Antibody Fv design against a MoaD/ThiS family protein

The starting design is an antibody Fv modelled on strands and loops of a MoaD/ThiS family protein from Alphaproteobacteria. VH faces a largely acidic patch, while the first CDR loop of VL rests on a hydrophobic one.

Target sequence: MAKVVLWGSLSRLADGRKEFDIDAPDIGRMLAALGSEAPKLKPILDKGVTVSIDGTLYRLDRFKTIDPDSEVFILPKMAGG

Starting design: VH: QVQLVQSGAEVKKPGASVKVSCKASGYTSTSGQYHWVRQAPGQGLEWMGRIILRYGEIKYAPRLQDRVTMTRDTSTSTVYMELSSLRSEDTAVYYCARIIYRKPEEYWGQGTTVTVSS VL: DVVMTQSPLSLPVTLGQPASISCKSSQSHFLLLLYLLLHWFQQRPGQSPRRLIYKGSNRDSGVPDRFSGSGSGTDFTLKISRVEAEDVGVYYCMQGFQPPHTFGQGTRLEIK

Numbering is sequential along each chain, and binder residues are marked VH or VL. VH S31, I100 and R102 gather around target D69, and VH Y101 lies against target D54. Salt bridges join VH R54, E57 and R102 to target D67, K64 and D21, respectively, and VL K55 to target E71. VL F30, L32, L33 and F97 cover target M78, W7, L75 and L57, in that order. All structures and effects on binding here are computed predictions, not measurements.

Each candidate is made from and compared with the reference, the best design up to that point.

Candidate 1. The model suggests that VH R54G with VH Y101D leaves affinity lower than before. No reliable pose emerges, so the new contacts are unknown. Glycine cannot keep the salt bridge to target D67, and aspartate brings a negative charge to where tyrosine lay against target D54. Either could hurt, and the starting design remains the reference.

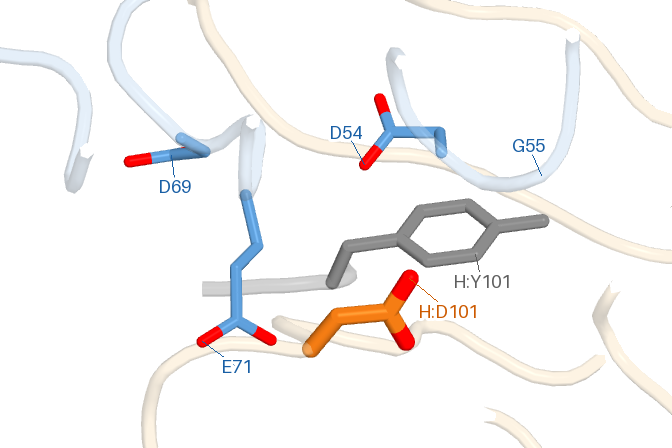
VH Y101D near target D54, G55, D69 and E71, with the old side chain gray, the new one orange and target residues blue. Dashes in these pictures mark polar contacts in a single prediction; the text follows the consensus of the predictions, so the two can differ.

Candidate 2. If we introduce VL F30L, we can expect roughly steady binding. The smaller leucine gives up the ring's contact with target M78, and VH Y55 loses its hydrogen bond to the backbone of target I66. Neither contact seems essential in this setting. The change is not kept.

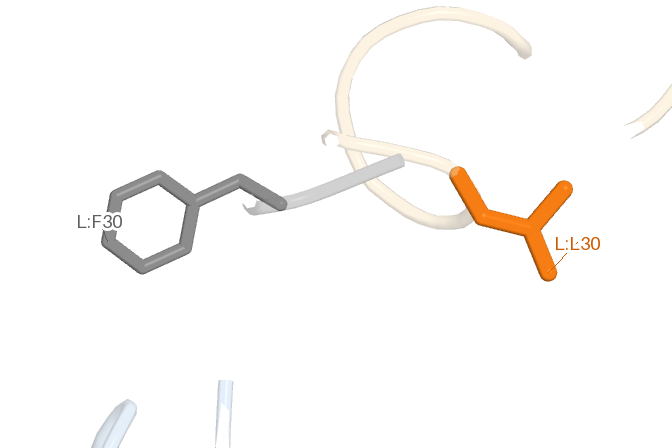
VL F30L, with the old binder laid onto the new pose and no target residue near enough to draw.

Candidate 3. The changes are VH I58T and VL H29E, and the computed verdict is stabilizing for binding. VH position 58 has no lasting contact in either form, while VL position 29 goes from grazing target G81 to grazing M78. Elsewhere, VL F30 gains packing against target L75, and VL H101 against target G55, so the benefit may come from better seating of VL. Both changes enter the reference.

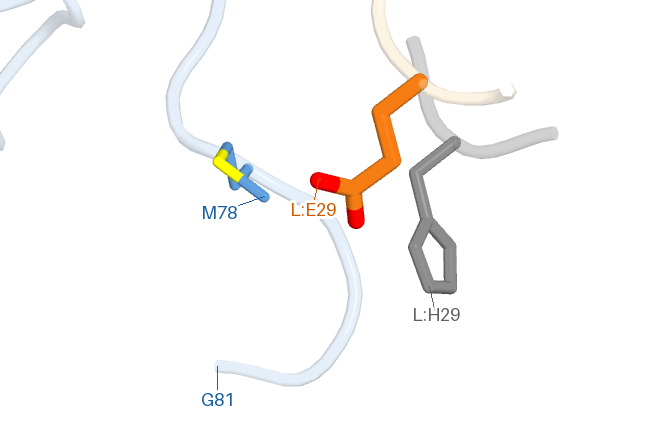
VL H29E beside target M78 and G81.

Candidate 4. Calculations indicate that VH R54G, VH R102W and VL G96E together strongly disfavor complex formation. The Fv cannot be placed with confidence. Losing both arginines removes the charges that pair with target D67 and D21, and glutamate adds bulk and charge near target G55. The lost salt bridges are a plausible cause, though no change is isolated. The reference stands.

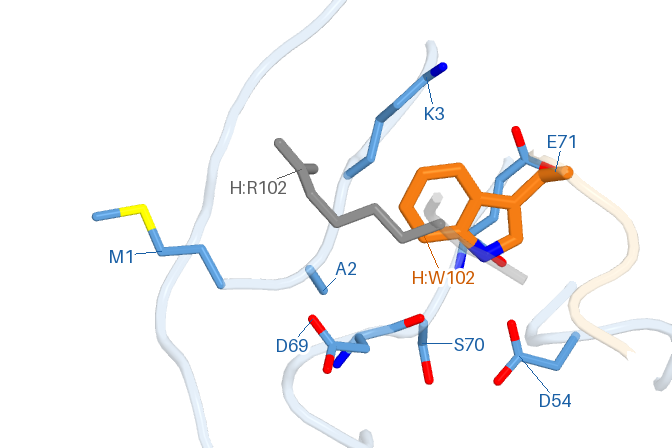
VH R102W laid onto the earlier pose, with target M1, K3, D54, D69 and E71.

Candidate 5. VH S31R with VH I100K is predicted to render the binder far less potent at binding the target. In the reference, the serine hydrogen-bonds to target D69 and the isoleucine rests against it. Positive charges might seem suited to an aspartate, but these long side chains may not fit. With no dependable pose, that remains a guess. Both are dropped.

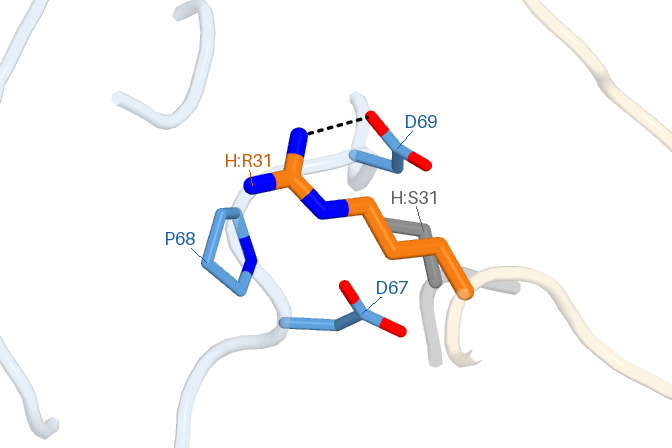
VH S31R beside target D67, P68 and D69.

Candidate 6. The model suggests that VH G32K, I52N and R102M leave affinity far lower than before. The pose is uncertain. The first two positions only brush target D67 in the reference, whereas VH R102 lies along target K3 and D69 and pairs with D21. Methionine offers a flexible chain but no charge for that pairing, which may account for part of the loss. None is kept.

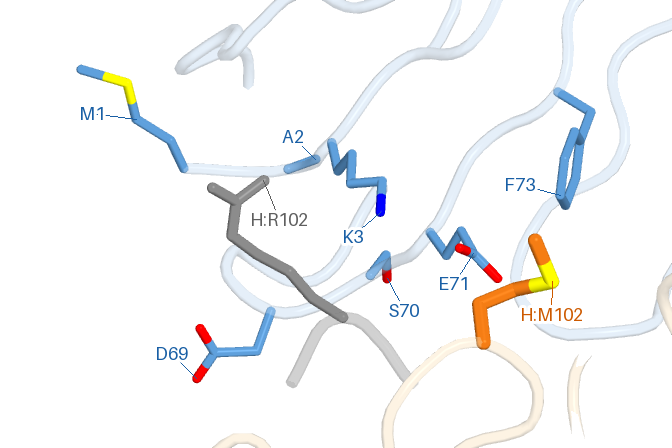
VH R102M laid onto the earlier pose, with target M1, K3, D69, E71 and F73.

Candidate 7. If we introduce VL F30Y and VL L31P, we can expect tighter binding. Tyrosine keeps the ring against target L75 and M78 and adds hydrogen bonds to target T50 and the backbone of P76. VL position 31 makes no lasting contact before or after, although proline may stiffen the loop. The new hydroxyl is an appealing explanation, but the two changes are not separated. Both join the reference.

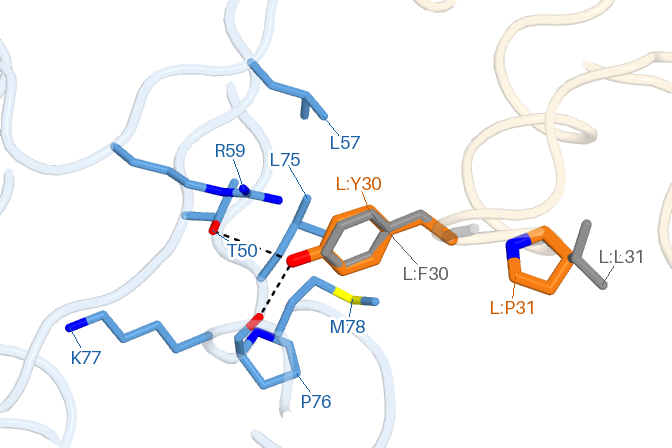
VL F30Y and L31P with target T50, L75, P76 and M78.

Candidate 8. The changes are VH S31G, VH I100V and VL F97V, and the computed verdict is about neutral for binding. Glycine forfeits the hydrogen bond to target D69, while VH V100 still lies against that residue. VL V97 only skims target L57, where the ring used to pack. These sites appear to tolerate smaller residues, at least together. The reference is unchanged.

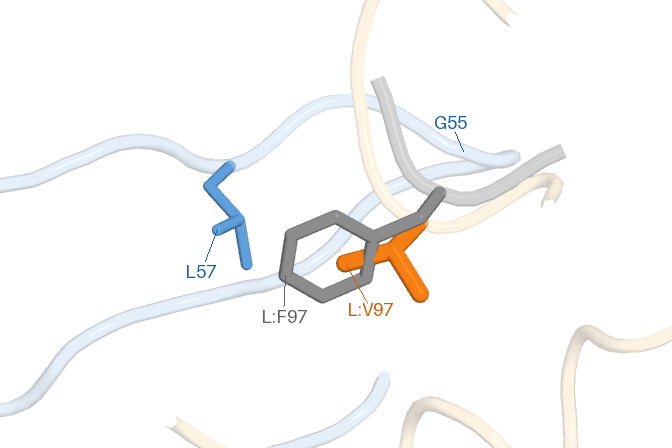
VL F97V beside target G55 and L57.

Candidate 9. Calculations indicate that VH E57I with VL L33D strongly disfavors complex formation. No trustworthy pose results. Isoleucine cannot form the salt bridge to target K64, and aspartate replaces a leucine nestled against target F73 and L75. Burying a charge on such a nonpolar surface is usually costly, so both changes are suspect. Neither is kept.

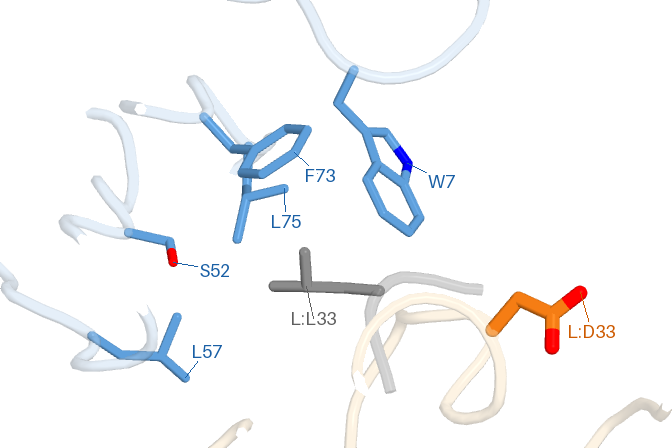
VL L33D laid onto the earlier pose, with target W7, L57, F73 and L75.

Candidate 10. VH Y101H with VL Q98L is predicted to render the binder far less potent at binding the target. The pose is unresolved. Histidine offers a smaller ring where tyrosine covers target D54. VL Q98 bonds to target G55 backbone to backbone, which leucine could in principle also do, so the old contacts do not fully explain the size of the loss. The reference stands.

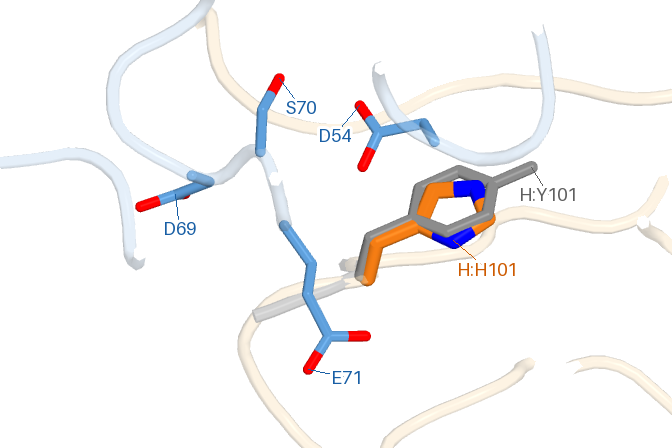
VH Y101H with target D54, D69, S70 and E71.

Candidate 11. The model suggests that VL Y30G with VL L32E leaves affinity far lower than before. Glycine loses the tyrosine's packing on target L75 and M78 and both its hydrogen bonds. Glutamate still meets target W7, but sets a charge against that ring. VL L33 also slips off target F73, and new contacts from VL L36 to target W7 and VL F97 to target M78 apparently fail to compensate. Both changes are dropped.

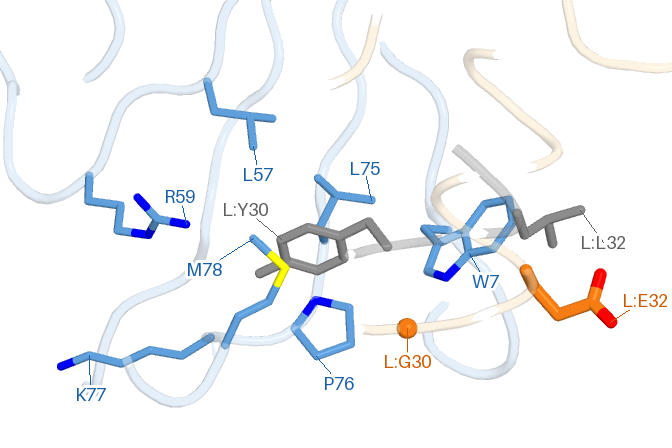
VL Y30G and L32E with target W7, L75, P76 and M78.

Candidate 12. If we introduce VL L33M and VL L36W, we can expect much looser binding. In the reference, VL L33 sits against target F73 and L75, and VL L36 just reaches F73. Both replacements are hydrophobic, so shape may be the problem, perhaps crowding by tryptophan, but there is no reliable pose to check. Neither is kept.

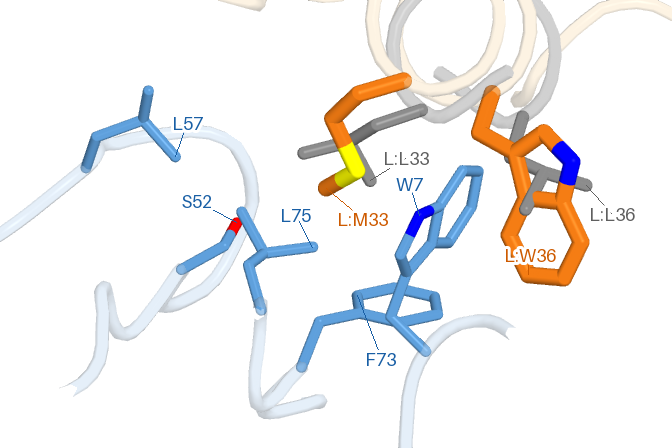
VL L33M and L36W with target W7, L57, F73 and L75.

Candidate 13. The changes are VL Y30L and VL G96Y, and the computed verdict is destabilizing for binding. Leucine holds on to target M78 but loses L75 and the hydrogen bonds, while the new tyrosine only grazes target D54 and G55. Since leucine roughly matches phenylalanine in candidate 2, the cost may lie in the contacts gained since then, or in the bulk at VL position 96. The reference stands.

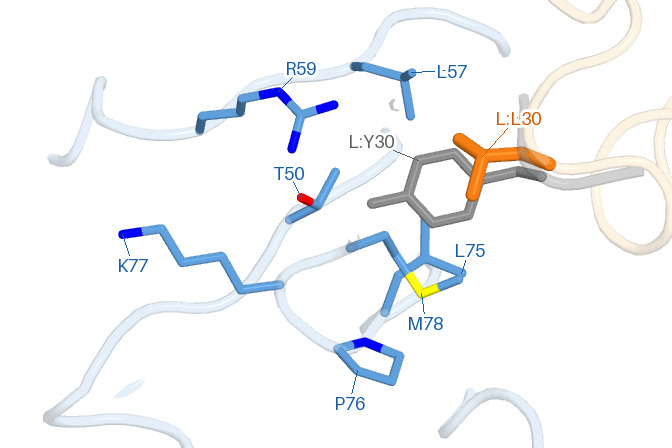
VL Y30L with target T50, L75, P76 and M78.

Candidate 14. Calculations indicate that VH K103Y favors complex formation. The lysine has no lasting target contact, whereas tyrosine both lies against target D69 and hydrogen-bonds to it. The backbone of VH G32 gains a hydrogen bond to target D67, though VH I100 loses its packing on D69. A polar ring that reaches the aspartate seems more useful than a charge that does not. This single change enters the reference.

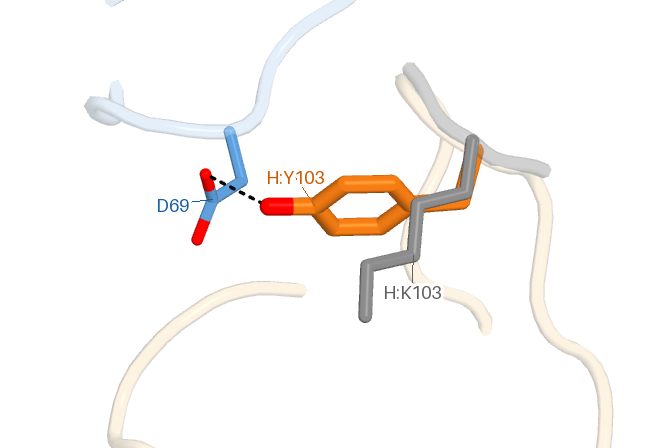
VH K103Y beside target D69.

Candidate 15. VH Q33N, Y55N and P104Q are predicted to render the binder more potent at binding the target. Glutamine adds a hydrogen bond to target E71, VH N55 gives up packing on target T65 and D67, and VH position 33 still only brushes target D54. VH R54 gains a salt bridge to target D69, VH I100 returns to D69, and VH R102 settles against target M1. In exchange, VH S31 loses packing on target D69, and hydrogen bonds from VH G32 to target D67 and VH R50 to target T56 disappear. No one change can be credited, and all three are carried forward.

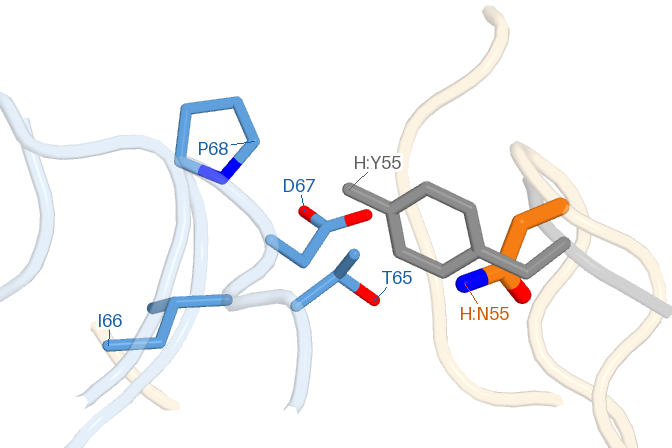
VH Y55N with target T65, I66, D67 and P68.

Candidate 16. The model suggests that VH Y101K leaves affinity far lower than before. Lysine might in principle pair with target D54, yet no convincing pose forms. Aspartate and histidine here also belong to poorer candidates, which suggests that the site depends on tyrosine's broad ring more than on charge. The tyrosine stays.

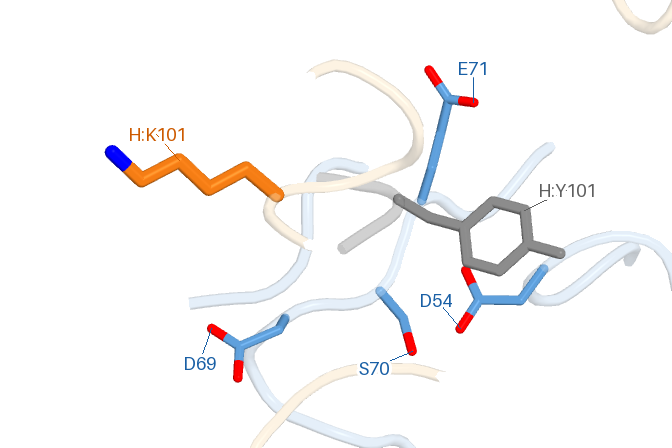
VH Y101K laid onto the earlier pose, with target D54, D69, S70 and E71.

Candidate 17. If we introduce VH Y103R and VH Q104P, we can expect much looser binding. Arginine forms a salt bridge with target D69, which the tyrosine by now only grazes, while proline removes the hydrogen bond to target E71. Earlier references also carry this proline, so the contacts only partly explain so large a drop. Neither change is kept.

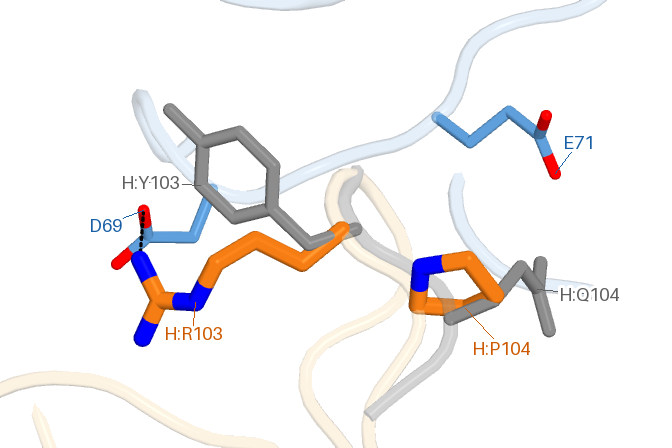
VH Y103R and Q104P with target D69 and E71.

Candidate 18. The changes are VL E29H and VL P99A, and the computed verdict is destabilizing for binding. The glutamate now rests against target M78, a contact histidine loses. Alanine remains in slight contact with target G55 but no longer T56, and VH R54 comes away from target P68. With candidate 3, this hints at a preference for VL E29, though neither comparison isolates it. The reference stands.

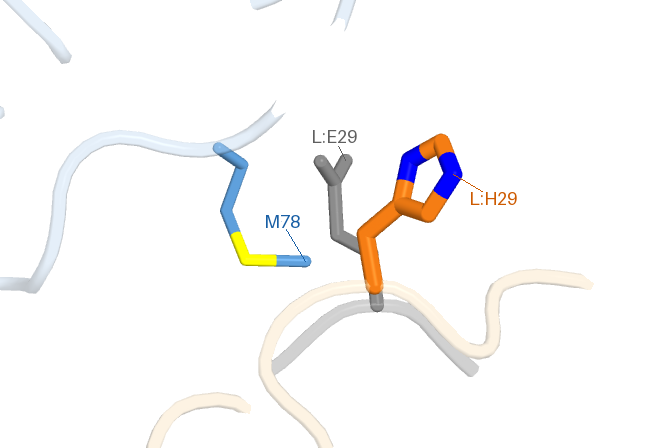
VL E29H beside target M78.

The best design overall is candidate 15, predicted to bind far better than the start, with a confidently modelled interface. It carries VH Q33N, Y55N, I58T, K103Y and P104Q, and VL H29E, F30Y and L31P.

Final design: VH: QVQLVQSGAEVKKPGASVKVSCKASGYTSTSGNYHWVRQAPGQGLEWMGRIILRNGETKYAPRLQDRVTMTRDTSTSTVYMELSSLRSEDTAVYYCARIIYRYQEEYWGQGTTVTVSS VL: DVVMTQSPLSLPVTLGQPASISCKSSQSEYPLLLYLLLHWFQQRPGQSPRRLIYKGSNRDSGVPDRFSGSGSGTDFTLKISRVEAEDVGVYYCMQGFQPPHTFGQGTRLEIK

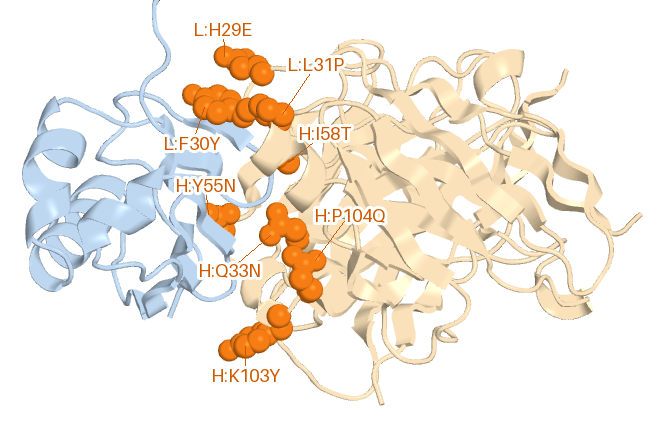
The whole final complex, with the target pale blue, the binder pale orange and side chains that differ from the start as orange spheres.

On the charged side of the target, the predictions favor arginine at VH 54 for target D67 and D69, arginine at VH 102 for target D21, and glutamate at VH 57 for target K64, although each is replaced only alongside other changes. Single changes support tyrosine over lysine at VH 101, against target D54, and at VH 103, near target D69. A hydrogen-bonding glutamine at VH 104 appears to suit target E71.

On the hydrophobic side, they favor tyrosine at VL 30, covering target L75 and M78 and bonding to the backbone of P76, with leucines at VL 32 and 33 for target W7, F73 and L75, and probably glutamate at VL 29. Smaller residues seem tolerated at VH 31, VH 100 and VL 97. The predictions caution against combinations that put acids at VL 32 or 33, bulk at VL 36 or 96, or long basic side chains at VH 31 and 100. Even beside the acidic patch, positive charge appears useful only where the side chain also fits.